Nanobody edits against a Methanomicrobiales DUF5611 domain-containing protein

Target sequence: MQEYPIKRGLTKDLETRAVSELKNCFGVAPEKTGKGYRIAFGALKRLDVIIGAGGKTVTIDTESDLSATDVVIIDTNKRFRKFLDAVTGFSTKERVKRAKSAAEG

Starting nanobody sequence: EVQLLESGGGLVQPGGSLRLSCAASGRISDLDSMAWFRQAPGKERELVSEIFEFDLAIYADSVKGRFTISRDNSKNTLYLQMNSLKPEDTAVYYCNARFRSGGTSEQYWGQGTLVTVSS

In silico complex, binder last:
């Protein structure tokens, strides 16, 4: 389970954007859960997307299929990273850079 | 941005084991993936193993069943457990960290650690 911050200016529409990006990136319609939204795809038996208070964060919880083939694993990871960038408004590079700056300040 | 420092290489007899470590500056959980590559003299650098989110990992066919990649986020460290070593595993092993967002990927490399498997 891992929590990701949402870029300022993108917090208002987080829930709608999360649903649309799950469809866009994974090609499956999410199931509404009491905690958020759920899909199954590729190397992920379960991907839960939990909407944080005020749309300021999104939390990801997963169950992996460790028997998945290399091709499926690589594809699933690529789609997940595309989803995360779209939903949060930050690239992976920007998230790493922000974490480094926070540790120094 | 991210600095990587490998250790654990050395000389080992065939059938032996080594555990490589890669200490990272910065948070390795924020990276897209981490990997081990190796390069034998006169050969191209090849992927040995790559670890992704959610503990998903891939391996080169030549090392499947013998090598295990793992990471410990509390120690900010990537590992490669190498068992049943063969002379053909002799190479410099490099730690790699990668970002894979919708365009060009960015990579960081360690200095390498030499593994020699010799009778």
């Amino acid at each position: 389970m891992q929590e990701y911050p949402i870029k300022r200016g993108l917090t208002k529409d987080l829930e709608t954007r999360a649903v649309s990006e799950l469809k866009n990136c994974f090609g499956v319609a999410p199931e509404k859960t009491g905690k958020g939204y759920r899909i199954a795809f590729g190397a992920l038996k379960r991907l839960d997307v939990i909407i944080g208070a005020g749309g300021k964060t999104v939390t990801i919880d997963t169950e992996s299929d460790l028997s998945a083939t290399d091709v499926v694993i690589i594809d699933t990871n690529k789609r997940f990273r595309k989803f995360l960038d779209a939903v949060t408004g930050f690239s992976t590079k920007e998230r790493v850079k922000r974490a480094k700056s926070a540790a120094e300040g | 941005e991210v600095q990587l420092l490998e250790s654990g290489g050395g000389l080992v007899q065939p059938g032996g084991s080594l555990r490589l470590s890669c200490a990272a500056s910065g948070r390795i959980s924020d990276l897209d993936s981490m990997a081990w590559f190796r390069q034998a003299p006169g050969k191209e650098r090849e992927l040995v193993s790559e670890i992704f989110e959610f503990d998903l990992a891939i391996y080169a066919d030549s090392v499947k069943g013998r090598f295990t990649i793992s990471r410990d986020n509390s120690k900010n460290t990537l590992y490669l457990q190498m068992n049943s070593l063969k002379p053909e595993d002799t190479a410099v092993y490099y730690c790699n960290a990668r970002f894979r967002s919708g365009g060009t990927s960015e990579q960081y490399w360690g200095q390498g650690t030499l593994v020699t498997v010799s009778s």

The site spanned two helical stretches of the target, Asp70 to Arg81 and Thr92 to Lys100, along with nearby strand and loop residues. Numbering runs sequentially along each chain, not by an antibody scheme, and every edited residue belongs to the binder. All structures were computed rather than measured, so each effect on binding is a prediction. Each step was made on the baseline, the best design up to that point.

The first step put arginine in place of Ile58, a CDR2 residue resting against target Asp70, Ile73 and Ile74. This was predicted to impair binding and was dropped. The variant could not be placed reliably, but a charged side chain may have suited the two target isoleucines poorly in this setting.

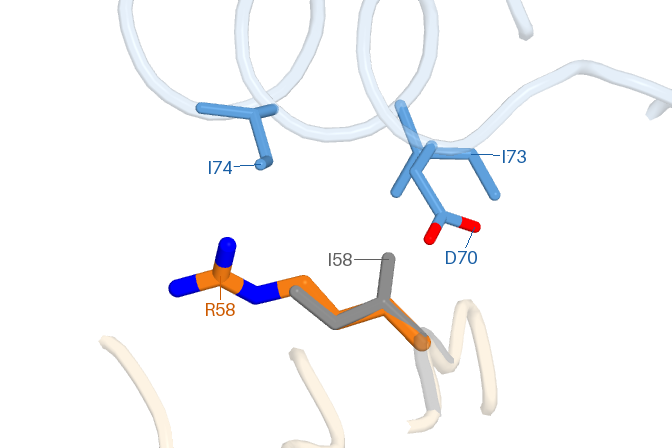
Arginine (orange, new) in place of Ile58 (gray, old), with target Asp70, Ile73 and Ile74 in blue. Throughout, dashed lines are the polar contacts of just the one model drawn; the text counts only contacts that most of the models share.

Next came histidine in place of CDR2 Phe52, which lay against target Ile73 and Asn77. The modelled interaction got much weaker, and phenylalanine stayed. No dependable pose emerged; a smaller, more polar ring probably covered this helix surface less well.

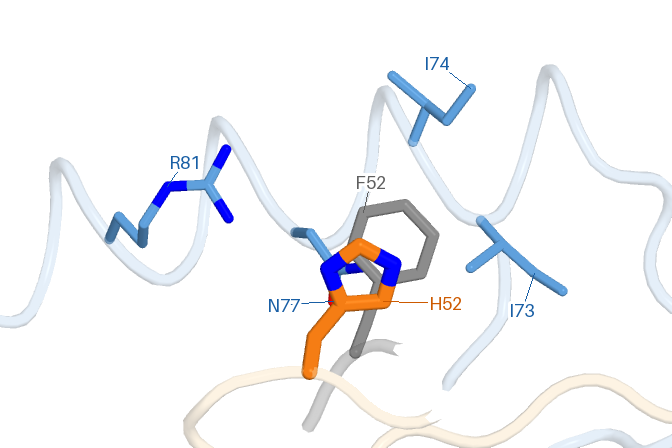
Histidine in place of Phe52, with target Ile73, Ile74, Asn77 and Arg81.

In CDR1, phenylalanine went in place of Asp30, which only grazed target Gln2, Thr92, Val96 and Ala99. The edit was predicted to boost binding and entered the baseline. The ring settled against target Arg95 and Ala99, and binder Arg27 also reached that alanine. A methyl group and an arginine's hydrocarbon stem likely offered better surfaces for a ring than for a carboxylate.

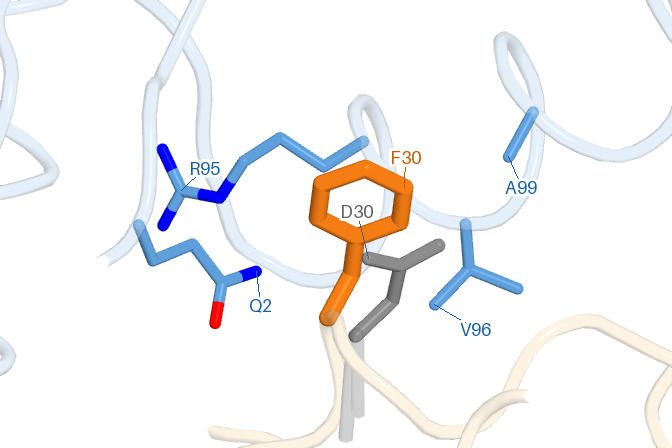
Phenylalanine in place of Asp30, with target Gln2, Arg95, Val96 and Ala99.

Arginine was then tried in place of CDR3 Phe99, which touched target Thr92 and Lys93. It was predicted to be harmful and was set aside. Arginine scarcely met either residue, binder Glu106 lost its salt bridge to target Lys93, and binder Glu1 lost a backbone hydrogen bond to target Lys100. Poorer packing and positive charge near a lysine were plausible causes.

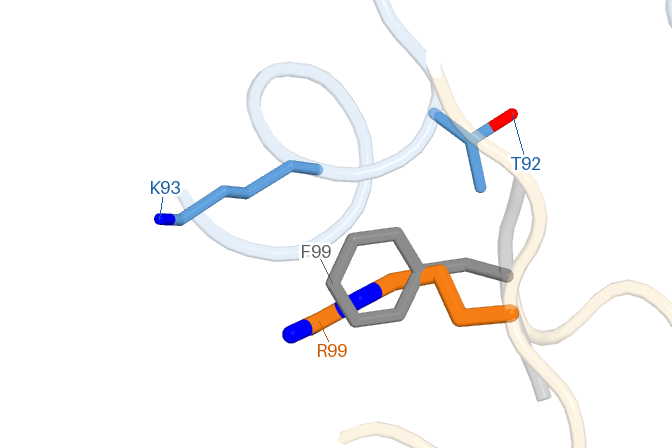
Arginine in place of Phe99, with target Thr92 and Lys93.

Another step put methionine in place of Phe52, then contacting target Ile73, Ile74 and Asn77. Predicted binding fell sharply, so the baseline held. There was no trustworthy pose to inspect, though the result suggested that a flexible nonpolar chain could not stand in for the ring.

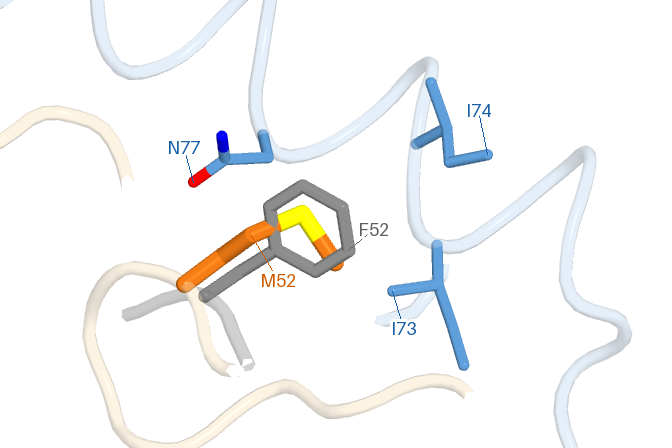
Methionine in place of Phe52, with target Ile73, Ile74 and Asn77.

Proline in place of CDR2 Glu53, which leaned on target Phe80, was predicted to be harmless but brought no gain and was not kept. Proline merely brushed target Asn77 and Arg81, implying that the glutamate had added little overall.

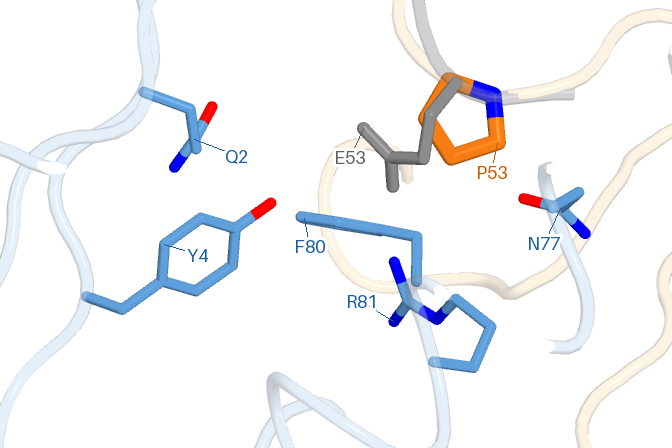
Proline in place of Glu53, with target Asn77, Phe80 and Arg81.

One step combined aspartate in place of Phe30, methionine in place of Glu53 and asparagine in place of CDR2 Asp55. The first had touched target Arg95 and Ala99, the second target Phe80, and the third, faintly, target Leu66. Predicted binding stayed about level, and the baseline was unchanged. Asp30 met target Val96, while Asn55 had no lasting partner. Met53 lay against target Phe80 and Arg81 and made a backbone hydrogen bond to target Asn77. Gains and losses may have cancelled.

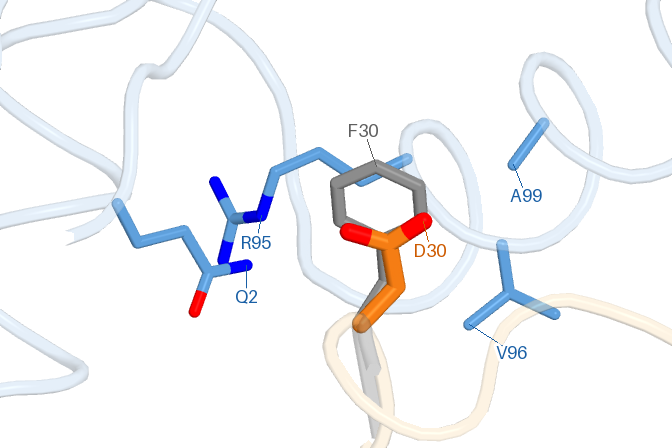
Aspartate in place of Phe30, with target Arg95, Val96 and Ala99.

Arginine in place of Ser29, a CDR1 residue in light contact with target Gln2, left the modelled interaction much the same and was not adopted. It hydrogen bonded to that glutamine, but binder Phe30 came away from target Arg95, perhaps offsetting the benefit.

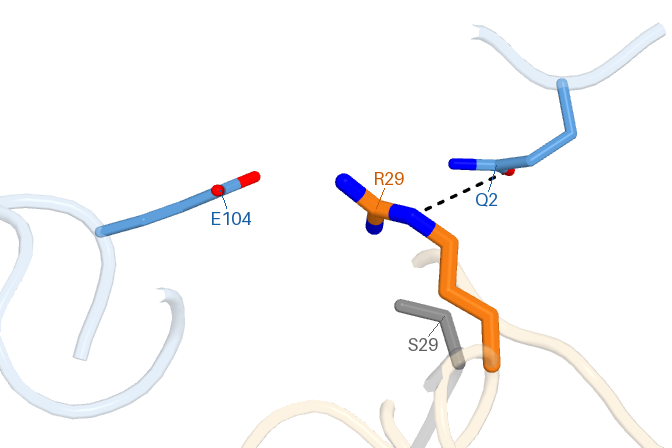
Arginine in place of Ser29, with target Gln2 and Glu104.

The next step put phenylalanine in place of Leu31 in CDR1, with valine in place of Phe54 and threonine in place of Leu56 in CDR2. Leu31 had touched target Val96. Phe54 had sat among target Leu44, Ile60, Thr62 and Phe80, with a backbone hydrogen bond to target Ser64, and Leu56 had covered target Ala43, Ser64 and Ile73. The set was predicted to diminish binding and was discarded. Phe31 found no stable contact, and Thr56 met only target Leu44. Val54 touched target Leu44, Asn77 and Phe80, its backbone bond moving to target Thr62. The smaller CDR2 side chains may have underfilled this largely nonpolar patch, although their effect was not isolated.

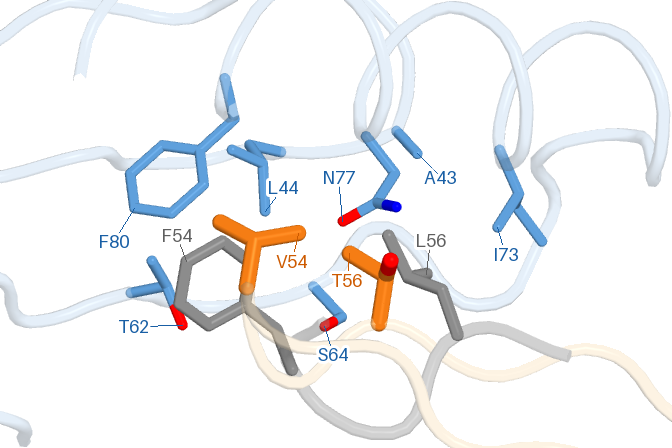
Valine in place of Phe54 and threonine in place of Leu56, with target Leu44, Thr62, Ser64 and Phe80.

Isoleucine followed in place of Phe99, which rested on target Thr92 and Lys93. It was predicted to improve binding and was carried forward. Isoleucine kept both contacts and added target Val96, so a branched nonpolar side chain apparently fitted this helix face better than the ring or the arginine.

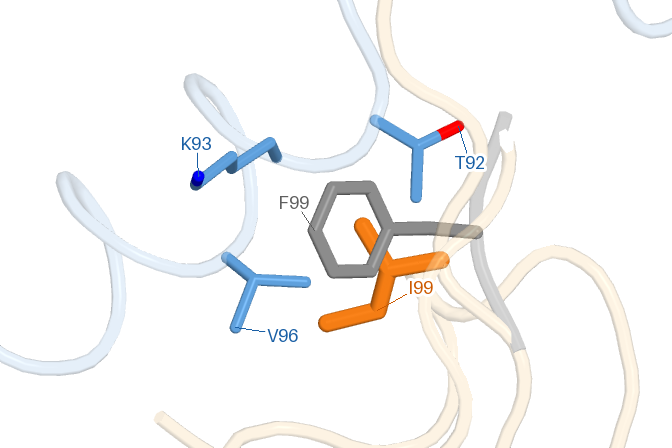
Isoleucine in place of Phe99, with target Thr92, Lys93 and Val96.

Tyrosine in place of CDR3 Arg100, which skimmed target Lys78 and Thr92, was predicted to be neutral and was left out. Tyrosine only grazed target Thr92, so neither side chain seemed to contribute much here.

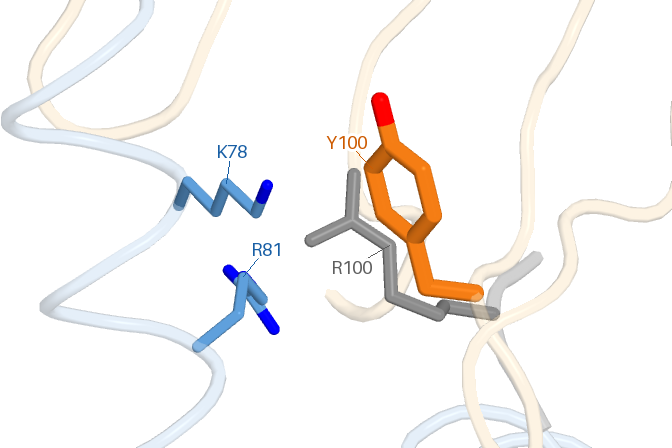
Tyrosine in place of Arg100, with target Lys78 and Arg81.

Three earlier edits then came together: proline in place of Glu53, arginine in place of Ile58 and tyrosine in place of Arg100. In this baseline, Glu53 touched target Phe80, hydrogen bonded to target Tyr4 and formed a salt bridge with target Arg81. Ile58 lay on target Asp70, Ile73 and Ile74, and Arg100 still skimmed target Lys78 and Thr92. The modelled interaction got stronger, and all three were kept. Tyr100 now rested against target Arg81, Arg58 against target Asp70 and Ile74, and Pro53 lightly against target Asn77. Binder Asp32 lost its salt bridge to target Arg81, and binder Phe52 left target Ile74. Since none had helped alone, the edits probably depended on one another, perhaps because removing the glutamate freed target Arg81 for the tyrosine.

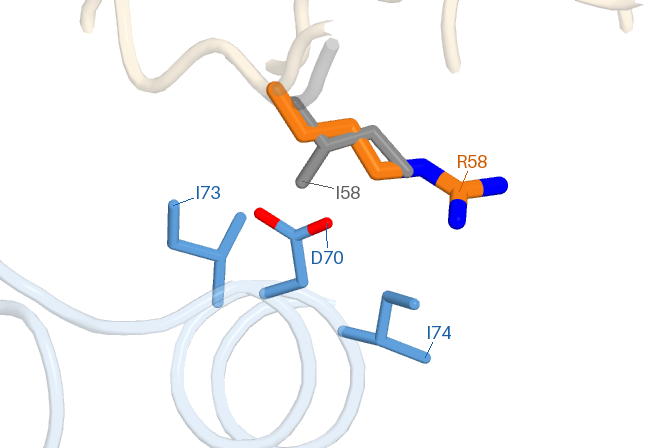
Arginine in place of Ile58, with target Asp70, Ile73 and Ile74.

Arginine in place of CDR3 Ser101, which sat against target Lys93, was predicted to be very harmful and was rejected. The variant had no reliable placement, but a long cation would likely crowd and repel that lysine.

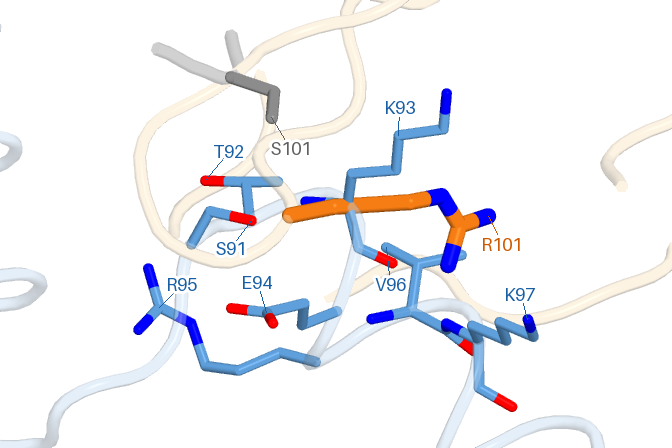
Arginine in place of Ser101, with target Ser91 through Lys97.

Aspartate was next tried by itself in place of Phe30, whose ring by then touched target Gln2, Tyr4, Arg95 and Ala99. This was predicted to diminish binding greatly, and the ring stayed. Aspartate made only glancing contacts there, although binder Asp32 gained a backbone hydrogen bond to target Asn77 and a salt bridge with target Arg81. These apparently could not replace the ring's packing, a loss that companion edits may have masked earlier.

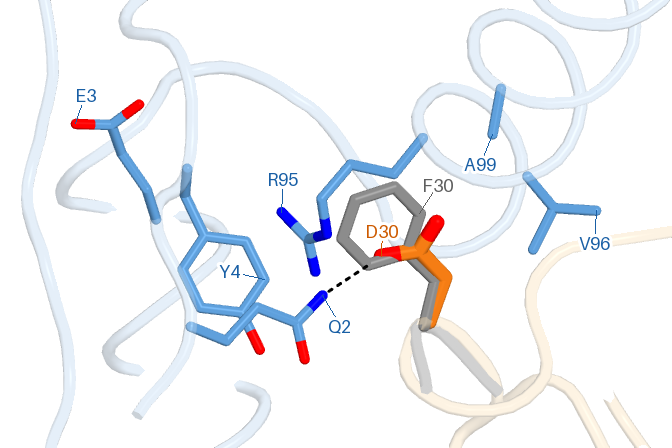
Aspartate in place of Phe30, with target Gln2, Tyr4, Arg95 and Ala99.

Leucine went in place of Phe52, which contacted target Ile73 and Asn77. The modelled interaction got weaker, and the edit was dropped. Leucine held target Asn77 but lost target Ile73, while binder Arg58 gained a salt bridge with target Asp70. Together with the histidine and methionine results, this pointed to a need for a large nonpolar ring.

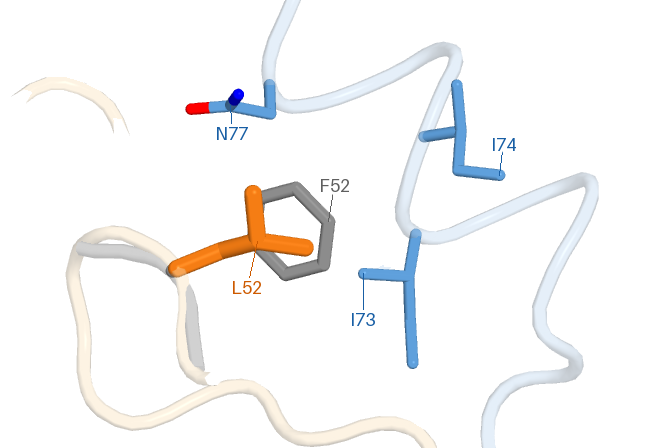
Leucine in place of Phe52, with target Ile73, Ile74 and Asn77.

Glycine was put in place of CDR3 Glu106, which lay along target Lys93 and formed a salt bridge with it. The edit was predicted to impair binding severely and was not retained. Glycine made no consistent contact; losing the charge pair, and possibly loosening the loop, would account for the drop.

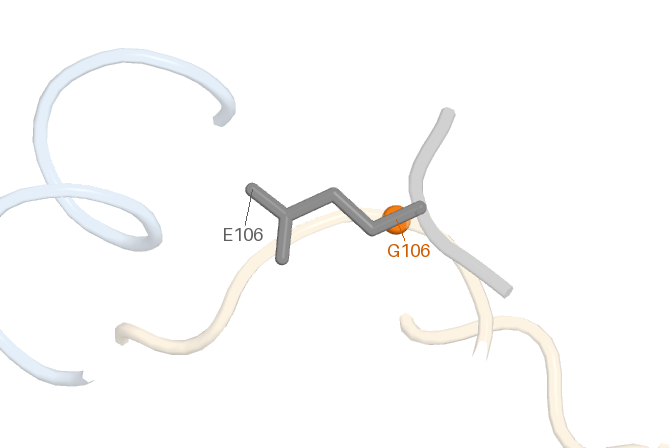
Glycine in place of binder Glu106.

Phenylalanine was then tried alone in place of Leu31, which now hardly reached target Thr92 and Val96. It was predicted to be helpful and joined the baseline. The ring pressed on target Val96, and the backbones of binder Tyr100 and target Lys93 formed a hydrogen bond. The larger side chain probably closed a gap. It had found no partner in the earlier combination, so its value seemed to depend on the surrounding residues.

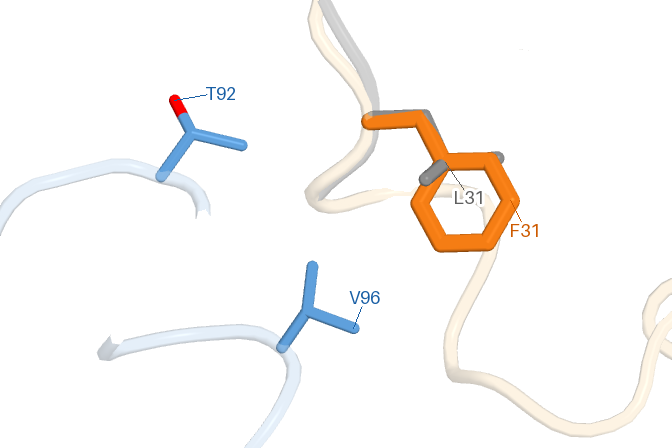
Phenylalanine in place of Leu31, with target Thr92 and Val96.

On this baseline, arginine again went in place of Ser101, still against target Lys93. The modelled interaction got far weaker, and serine remained. Arginine's charge sat close to that lysine's, and binder Tyr100 lost its backbone bond to the lysine, which supported repulsion as the cause.

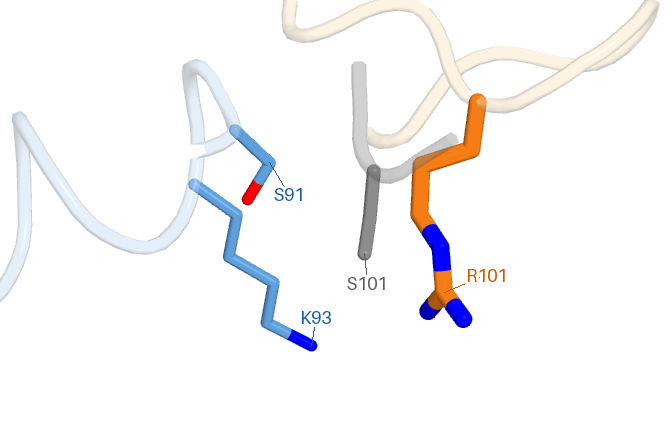
Arginine in place of Ser101, with target Ser91 and Lys93.

A further CDR3 step combined lysine in place of Arg98, arginine in place of Ser101 and asparagine in place of Gln107. Of the old residues, only the serine had a steady partner, target Lys93. The set was predicted to be highly harmful and was discarded. Lys98 and Asn107 made no lasting contact, while Arg101 lay against target Lys93, like charges together. The backbone bond from binder Tyr100 was lost and binder Arg58 left target Ile74, though binder Asp32 regained its salt bridge with target Arg81. Given its effect alone, Arg101 was the likely cause.

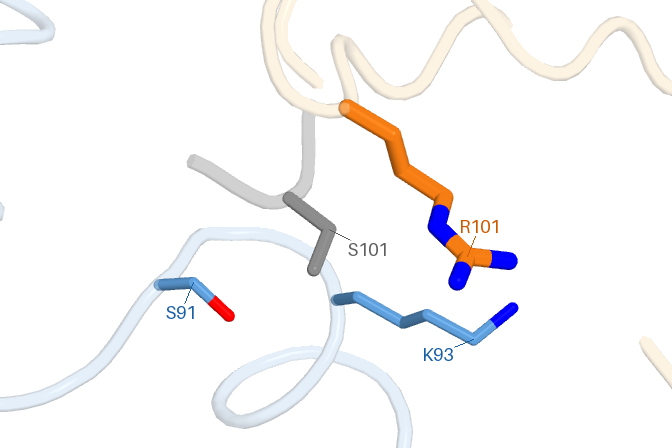
Arginine in place of Ser101 within the combined variant, with target Ser91 and Lys93.

The best design carried Phe30, Phe31, Pro53, Arg58, Ile99 and Tyr100. It was predicted to bind far better than the starting nanobody, and its interface was modelled with confidence.

Final sequence: EVQLLESGGGLVQPGGSLRLSCAASGRISFFDSMAWFRQAPGKERELVSEIFPFDLARYADSVKGRFTISRDNSKNTLYLQMNSLKPEDTAVYYCNARIYSGGTSEQYWGQGTLVTVSS

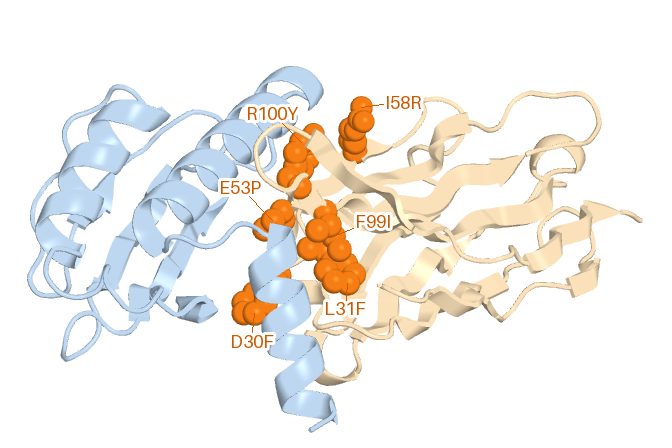
The final complex, with the target pale blue, the binder pale orange and the side chains that differ from the start as orange spheres.

Overall, the predictions favored nonpolar packing from all three binder loops. In CDR1, that meant phenylalanine at 30, against target Gln2, Tyr4, Arg95 and Ala99, and at 31, against target Val96. In CDR2, it meant Phe52 on target Ile73 and Asn77, and probably bulky residues at 54 and 56. In CDR3, they favored isoleucine at 99, with a small serine at 101 and an acidic Glu106 to meet target Lys93. Binder Pro53, Arg58 and Tyr100 were favored only as a group. The predictions argued against replacing the rings at 30 or 52, shrinking 54 and 56 together, removing the glutamate at 106, or bringing positive charge toward target Lys93 from 99 or 101.